# Editing a minibinder against an XRE family regulator

The starting design was a 76-residue minibinder. Its target was a DNA-binding XRE family transcriptional regulator from Rhodobacterales, possibly a single domain of that protein.

Target sequence: MRPDIILTPSDLAHVLKRRRKEFGVRQEELAGLFALSRFTVIAAESGEGDPKLSTVLKLVEALGLRLVAIPNVVADRLVLPDPPPPPPDHVDVDDADWEIGEGPQ

Starting binder: MSEEEREEEVERVRRLAERVVARARRKGNDEPALQFLKQLARYLSRDGADPELVRRAMESDDLGEVLEIILELARQ

A model of the two together, with the target as the first chain:
Amino acid sequence: MRPDIILTPSDLAHVLKRRRKEFGVRQEELAGLFALSRFTVIAAESGEGDPKLSTVLKLVEALGLRLVAIPNVVADRLVLPDPPPPPPDHVDVDDADWEIGEGPQ
Amino acid sequence: MSEEEREEEVERVRRLAERVVARARRKGNDEPALQFLKQLARYLSRDGADPELVRRAMESDDLGEVLEIILELARQ
Repeated sequence: MRPDIILTPSDLAHVLKRRRKEFGVRQEELAGLFALSRFTVIAAESGEGDPKLSTVLKLVEALGLRLVAIPNVVADRLVLPDPPPPPPDHVDVDDADWEIGEGPQ
Repeated sequence: MSEEEREEEVERVRRLAERVVARARRKGNDEPALQFLKQLARYLSRDGADPELVRRAMESDDLGEVLEIILELARQ
């Protein structure tokens, strides 16, 4: 299972909503059980707010998740797809073949 | 907390936990329900509930056993 990288409130919202739906728990049930307001849960799952850190920590914990801080080089190893093919030693750097936005192919 | 409020909370926990277990059995996949019930056990125990019950819940792979532990923790 790949970890979820959260950089924005929208990233957080997607993770929280997916996790809640995986459990089959309703927003009002999550709120009522973990001492959060229903508005707080709805707002966090909207991705449009800036929830308080204390709210984020409660929701993450309530949904069986944990926030960890890891260096970006470690995070890249966890979420990157298969390694790119090695660049060919024979990458054709022919000026006539330059394409916009890709560099030598 | 009054005795009546405690009984209402226990019943709310029971209904939610039983609904989650029933959903897992209908879908034929216990893993999400097991994870949620274990998280619920941690939550119910955060004020110093019986640590042996919590340990048993975390080590169990049986939804029924974890559900019974949840109900016991909620009564404390």

All structures and binding effects described here were computed, and none was measured.

Two binder helices lay against the target. On helix 1, Leu16 packed on target Val25 and Glu29. Binder Arg19 formed a salt bridge with that glutamate, close to the like charge of target Arg26, and both it and binder Arg23 hydrogen-bonded to the target backbone.

On helix 2, Phe36, Leu40 and Tyr43 covered a hydrophobic patch made of target Phe23, Val25, Leu33 and Phe34. Binder Gln39 hydrogen-bonded to the backbone of target Glu61.

Each round edited the reference, meaning the best binder so far, and was compared with it.

## Round 1: Leu16Ile

Leu16, on binder helix 1, packed against target Val25 and Glu29. With isoleucine in place, the binder was predicted to outperform the starting design by a wide margin, and it became the reference.

Ile16 kept target Glu29 and exchanged Val25 for Leu33. Binder Pro32, Phe36 and Leu40 gained packing on target Phe23, Leu33 and Phe34, respectively, while binder Tyr43 lost its hydrogen bond to the Leu33 backbone. Isoleucine branches closer to the backbone than leucine, and that shape may have seated both helices better on the hydrophobic patch.

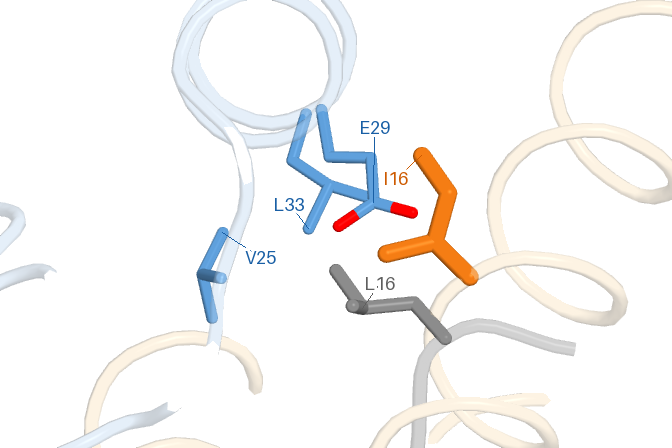
Leu16Ile near target Val25, Glu29 and Leu33, with the old side chain gray, the new one orange and target residues blue. Here and below, any dashes link polar atoms that lie close in one sampled model; a bond that most other predictions lack is treated as absent in the text.

## Round 2: Arg12Ser

Arg12, on binder helix 1, rested on target Gly32. The serine variant had a predicted affinity similar to the reference's and was not kept. Ser12 made no lasting contact, suggesting that the arginine's packing contributed little.

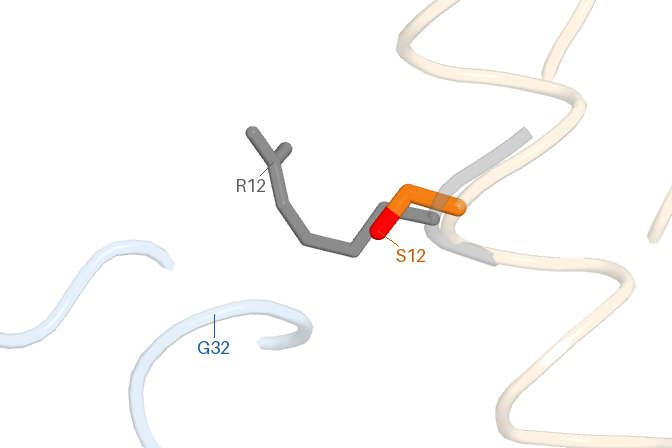
Arg12Ser beside target Gly32.

## Round 3: Arg12Tyr/Pro32Trp

Binder Arg12 touched target Gly32, and Pro32, on binder helix 2, touched target Phe23. Predicted affinity was essentially unchanged after both edits, so the reference stayed.

Tyr12 kept the glycine contact. In a shifted pose, Trp32 spread over target Glu22, Phe23, Pro84 and Pro87 and hydrogen-bonded to the Pro85 backbone. Losses elsewhere, including binder Val13's packing on target Leu33, may have offset the added surface.

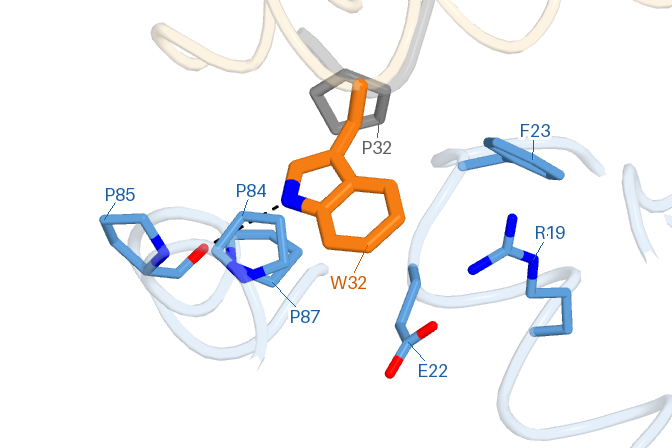
Pro32Trp near target Glu22, Phe23, Pro84, Pro85 and Pro87, with the old binder laid onto the new pose.

## Round 4: Arg23Ala

Arg23, on binder helix 1, lay against Gly24 in a target loop. Incorporating alanine was not predicted to alter affinity appreciably, and the edit was dropped. Ala23 had no stable contact, so this loop interaction appeared dispensable.

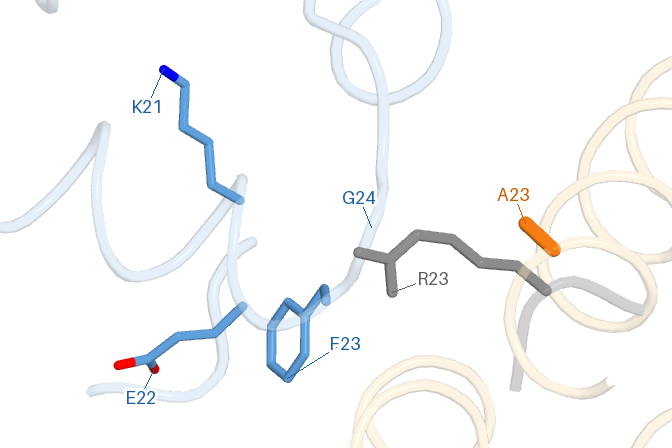
Arg23Ala beside target Lys21, Glu22, Phe23 and Gly24.

## Round 5: Val13Asp/Phe36His

Val13, on binder helix 1, packed on target Leu33, while binder Phe36 spanned target Phe23, Val25, Leu33 and Phe34. With both edits in place, the binder was predicted to underperform the reference and was set aside.

Asp13 only grazed target Gly32 and Leu33. His36 gained a hydrogen bond to the target Ala62 backbone but lost Leu33. Polar groups are costly to bury against hydrocarbon, which could explain the decline, although neither edit was tested alone.

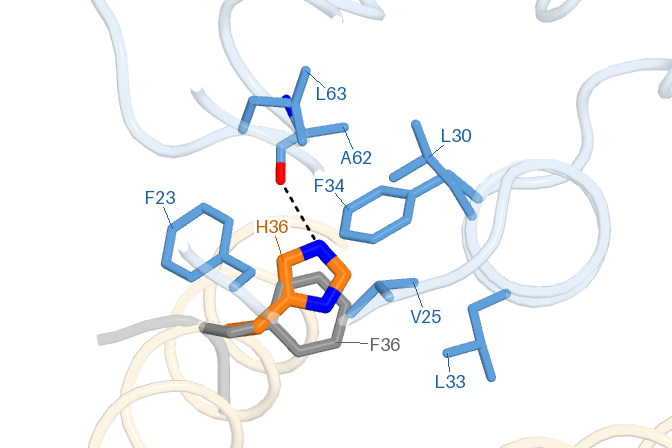
Phe36His among target Phe23, Val25, Leu33, Phe34 and Ala62.

## Round 6: Gln39Lys

Gln39, on binder helix 2, hydrogen-bonded to the backbone of target Glu61 and packed on Gly64. The lysine variant had a far lower predicted affinity than the reference and was discarded.

Lys39 kept the packing but traded the backbone bond for a salt bridge with target Glu61. Charged groups must shed water to pair, and the bridge may have been a poor substitute for a well-placed neutral amide.

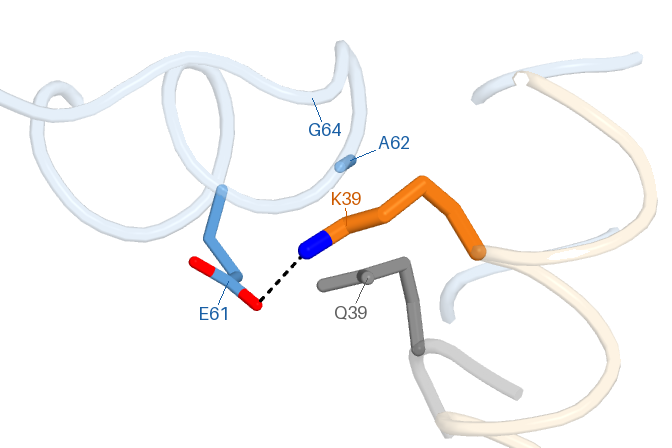
Gln39Lys beside target Glu61, Ala62 and Gly64.

## Round 7: Arg12Leu

This edit replaced the binder arginine on target Gly32 with a hydrophobic residue. Computed affinity was about the same afterward, and the reference stood. Leu12 packed on the same glycine, which probably offered too little surface to reward it.

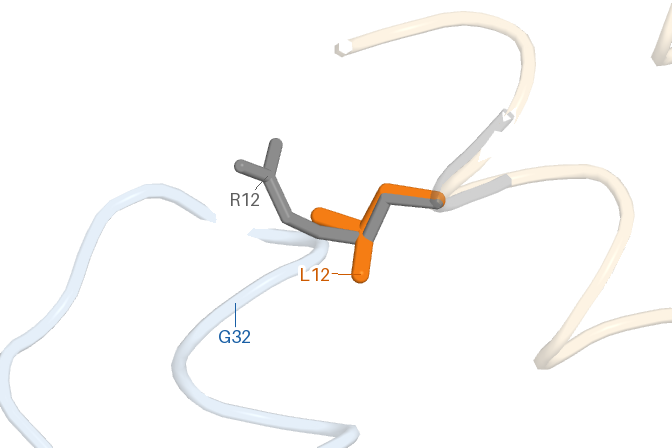
Arg12Leu beside target Gly32, with the old binder laid onto the new pose.

## Round 8: Leu40Tyr

Leu40, on binder helix 2, covered target Leu33 and Phe34. Incorporating tyrosine was expected to make little difference to affinity, and it was not carried forward.

Tyr40 covered the same residues, so there seemed to be room for a ring. Binder Phe36 also reached target Leu30, and binder Arg46 formed a salt bridge with target Glu61, with no evident net benefit.

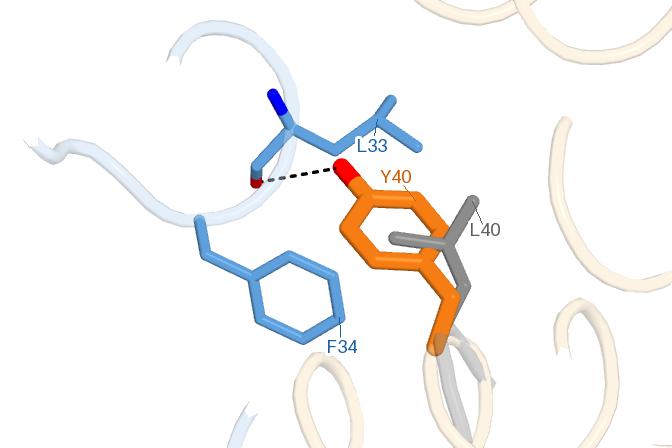
Leu40Tyr against target Leu33 and Phe34, with the old binder laid onto the new pose.

## Round 9: Tyr43Ser

In the reference, Tyr43 on binder helix 2 packed on target Phe34 and hydrogen-bonded to its backbone. With serine in place, the binder was predicted to fall behind the reference, which was retained.

Ser43 still touched target Phe34 but lost the hydrogen bond, and binder Val13 and Pro32 lost their packing. Serine was probably too small to replace the ring's coverage and reach.

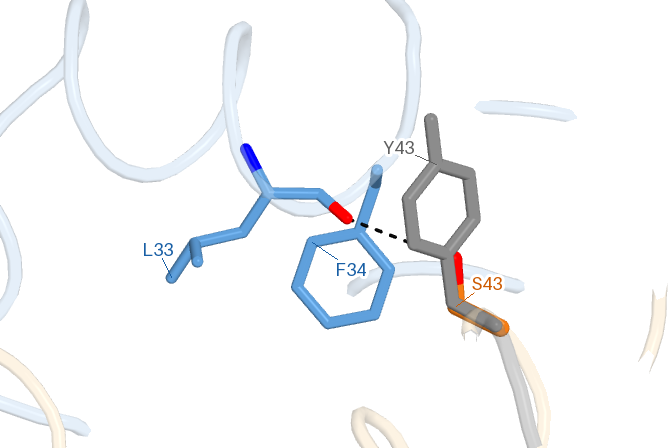
Tyr43Ser near target Leu33 and Phe34, with the old binder laid onto the new pose.

## Round 10: Val13Gln/Pro32Ser

Binder Val13 and Pro32 sat on target Leu33 and Phe23, respectively. The double variant's modelled affinity was similar to the reference's, and neither edit was kept.

The pose shifted, but Gln13 and Ser32 retained those partners, and Ser32 added a hydrogen bond to the target Glu22 backbone. Glutamine's methylene groups may have stood in for valine, keeping packing that the shorter, charged aspartate had largely lost.

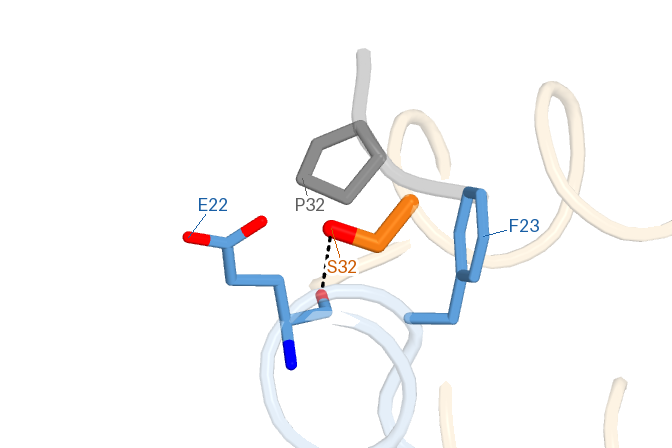
Pro32Ser beside target Glu22 and Phe23.

## Round 11: Arg23Asn

Binder Arg23, which leaned on target Gly24, became a shorter, neutral amide. Predicted affinity stayed about level, leaving the reference in place. Asn23 only brushed the glycine, again suggesting that length and charge mattered little here.

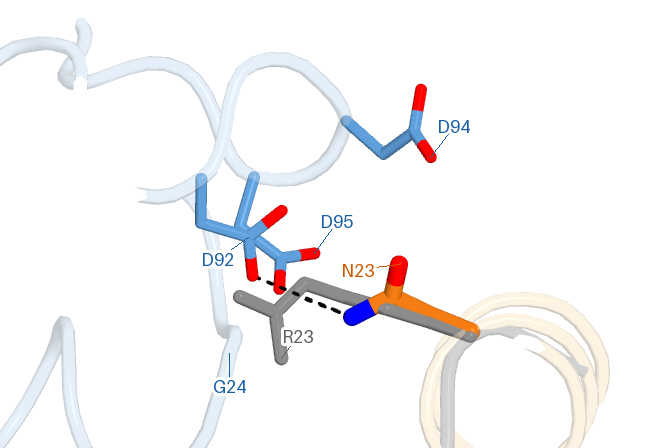
Arg23Asn with target Gly24, Asp92, Asp94 and Asp95, the old binder laid onto the new pose.

## Round 12: Arg19Met/Leu40Lys

Binder Arg19 hydrogen-bonded to the target Gly24 backbone, packed on Arg26 and formed a salt bridge with Glu29. Binder Leu40 lay on target Leu33 and Phe34. Incorporating both edits was not predicted to change affinity much, and they were dropped.

The pose moved, and Met19 made only glancing contact with target Arg26 and Glu29. Relief from repulsion by Arg26 may have balanced the lost bonds. Lys40 kept leucine's partners, presumably through its hydrocarbon stem, and hydrogen-bonded to the target Leu33 backbone.

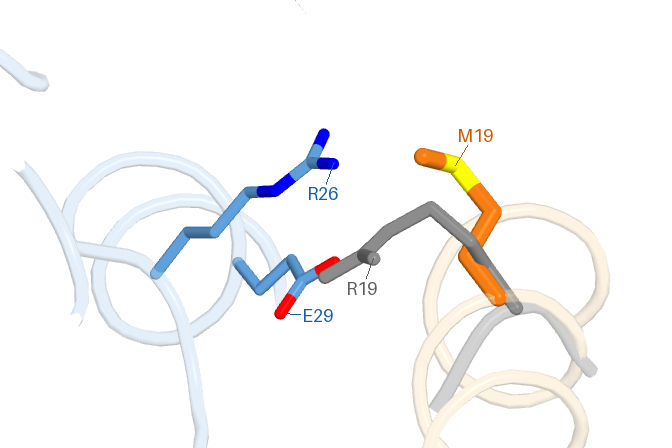
Arg19Met near target Arg26 and Glu29, with the old binder laid onto the new pose.

## Round 13: Gln39Arg

Binder Gln39, with its backbone bond to target Glu61 and packing on Gly64, became arginine. The edited binder was predicted to underperform the reference and was not adopted.

Arg39 kept both interactions and added a salt bridge to target Glu61, so its own contacts did not explain the decline. The retained hydrogen bond may be why it lost less than lysine, while extra length or charge may have hampered both.

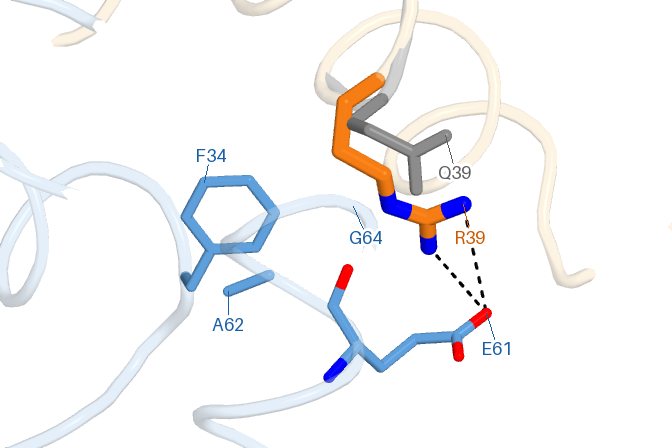
Gln39Arg among target Phe34, Glu61, Ala62 and Gly64.

## Round 14: Arg12Tyr/Arg19Met

Both edits removed helix 1 arginines, one touching target Gly32 and the other target Gly24, Arg26 and Glu29. The variant's predicted affinity was close to the reference's, so it was not kept.

Tyr12 stayed on target Gly32, while Met19 only skimmed Glu29. Binder Arg23 took over the hydrogen bond to the target Gly24 backbone and the packing on Arg26, which may have cushioned the change.

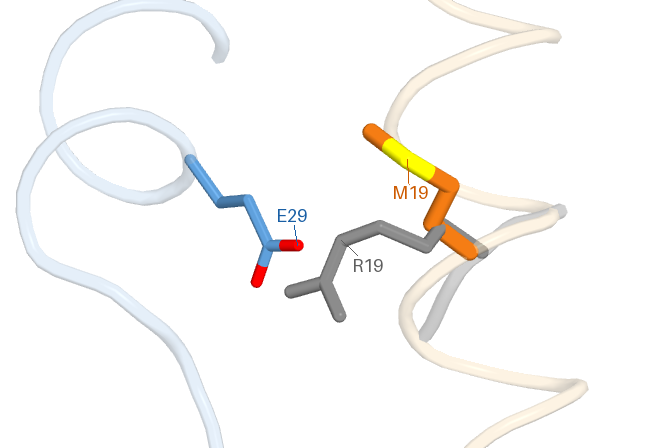
Arg19Met near target Glu29, with the old binder laid onto the new pose.

## Round 15: Arg12Tyr

Here tyrosine alone replaced the binder arginine on target Gly32. Modelled affinity was effectively unchanged, and the reference held. Tyr12 touched target Gly32 and Leu33, but this position appeared indifferent to added packing. The result also suggested that Arg19Met had been roughly neutral in round 14.

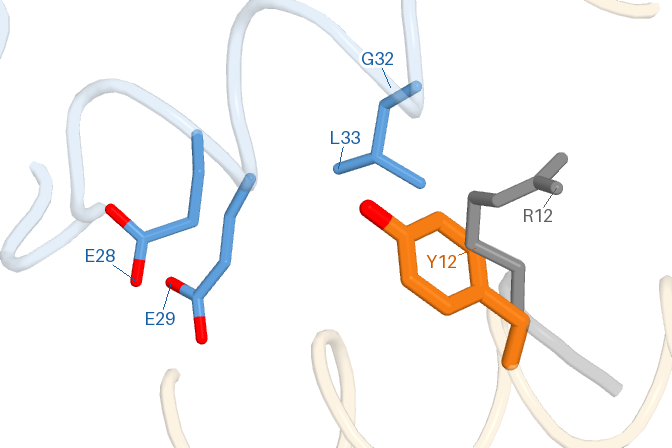
Arg12Tyr near target Glu28, Glu29, Gly32 and Leu33.

## Round 16: Arg12Lys/Tyr43Ser

Binder Arg12 rested on target Gly32, and binder Tyr43 engaged both the side chain and backbone of target Phe34. Incorporating the pair was predicted to reduce affinity, and it was set aside.

Lys12 found no steady partner. Ser43 touched target Phe34 and hydrogen-bonded to the Leu33 backbone instead. Since Tyr43Ser had also fallen behind alone, it was the likelier cause, and a substitute hydrogen bond apparently could not replace the tyrosine.

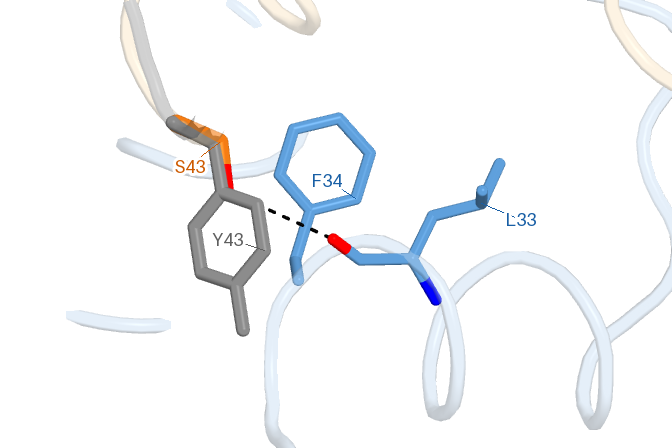
Tyr43Ser beside target Leu33 and Phe34, with the old binder laid onto the new pose.

## Round 17: Arg23Ser

Binder Arg23, next to target Gly24, was shortened to serine. With this edit, the binder was predicted to roughly match the reference, which stayed. Ser23 held no consistent contact, and binder Pro32 came off target Phe23, suggesting that neither interaction was essential.

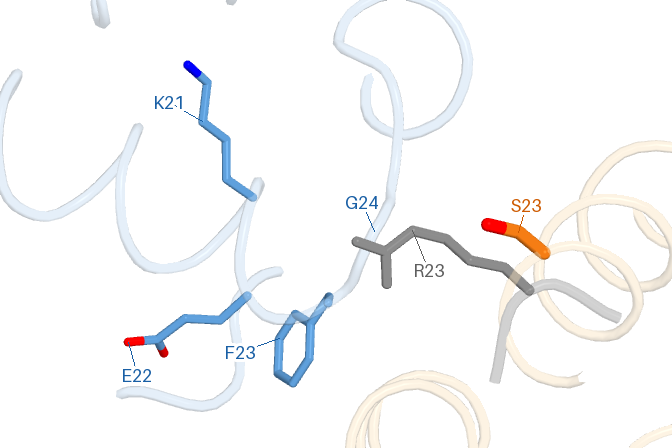
Arg23Ser beside target Lys21, Glu22, Phe23 and Gly24.

## Round 18: Gln39Arg/Tyr43Gly

Binder Gln39 and Tyr43, a helical turn apart, hydrogen-bonded to the backbones of target Glu61 and Phe34, respectively. The double variant's predicted affinity was far lower than the reference's, and it was discarded.

Arg39 retained only its packing on target Gly64, and Gly43 had no steady contact. Losing both backbone bonds along with the ring probably compounded the cost, and glycine may also have loosened the helix.

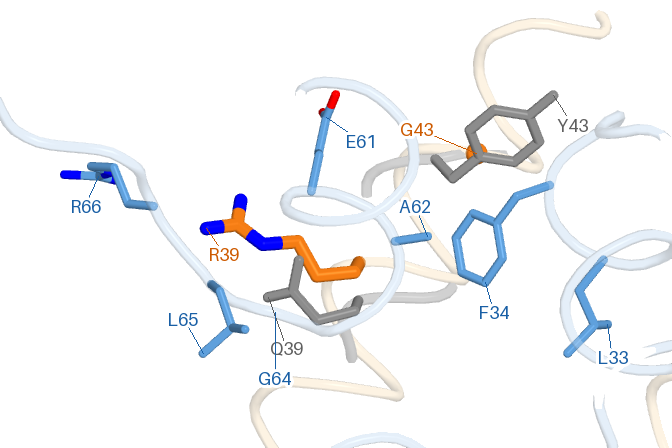
Gln39Arg/Tyr43Gly near target Leu33, Phe34, Glu61 and Gly64.

## Round 19: Val20Ile/Pro32Gly

Val20, on binder helix 1, only just reached target Phe23 and Val25, while binder Pro32 packed on target Phe23. Predicted affinity improved after these edits, and the variant became the reference.

In a shifted pose, Ile20 packed on target Val25 and Glu29, while the binder's new Gly32 only grazed target Glu22 and Phe23. Binder Arg23 replaced Arg19 in bonding to the target Gly24 backbone. Isoleucine's extra carbon may have filled a gap, or removing proline may have let the helices resettle. Neither edit was tested separately.

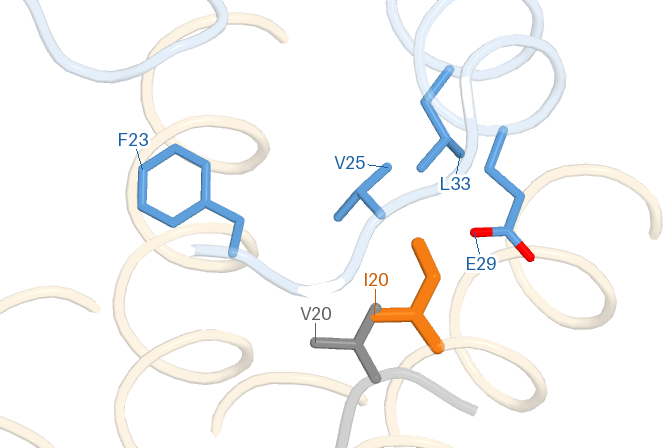
Val20Ile near target Phe23, Val25, Glu29 and Leu33.

## The final design

The best design carried Leu16Ile/Val20Ile/Pro32Gly. Its predicted binding was far better than the starting design's, and its interface was modelled with confidence.

Final binder: MSEEEREEEVERVRRIAERIVARARRKGNDEGALQFLKQLARYLSRDGADPELVRRAMESDDLGEVLEIILELARQ

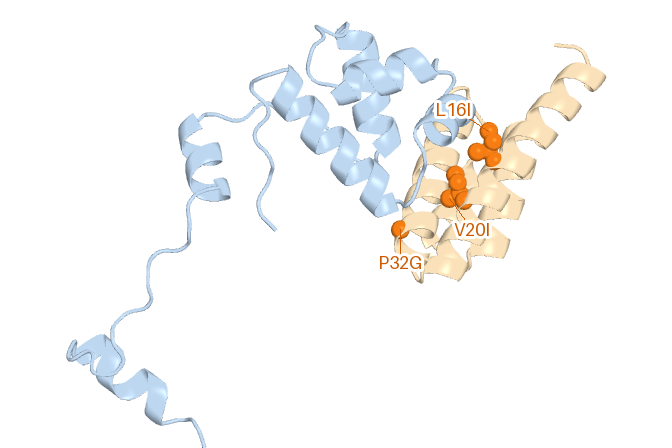
The whole final complex, with the target pale blue, the binder pale orange and side chains that differ from the start shown as orange spheres.

## What this target wants from a binder

The predictions favored close hydrophobic packing on target Phe23, Val25, Leu33 and Phe34. Isoleucine at binder position 16 was the only edit that helped on its own, and isoleucine at 20 helped in company with glycine at 32. Binder Phe36 spanned the patch, flanked by Val13 and Leu40. Positions 13 and 40 accepted alternatives that preserved their packing, but aspartate at 13 combined with histidine at 36 was disfavored.

On helix 2, the predictions also favored neutral Gln39, bonded to the target Glu61 backbone, and aromatic Tyr43, engaging target Phe34. The changes to avoid were lysine or arginine at 39, even with a salt bridge on offer, and a small residue at 43.

Binder positions 12 and 23 tolerated varied side chains, as did 19 and 32 within paired edits. Overall, the predictions favored a closer fit on the hydrophobic patch, with the Gln39 and Tyr43 backbone bonds intact, over added charge or bulk around it.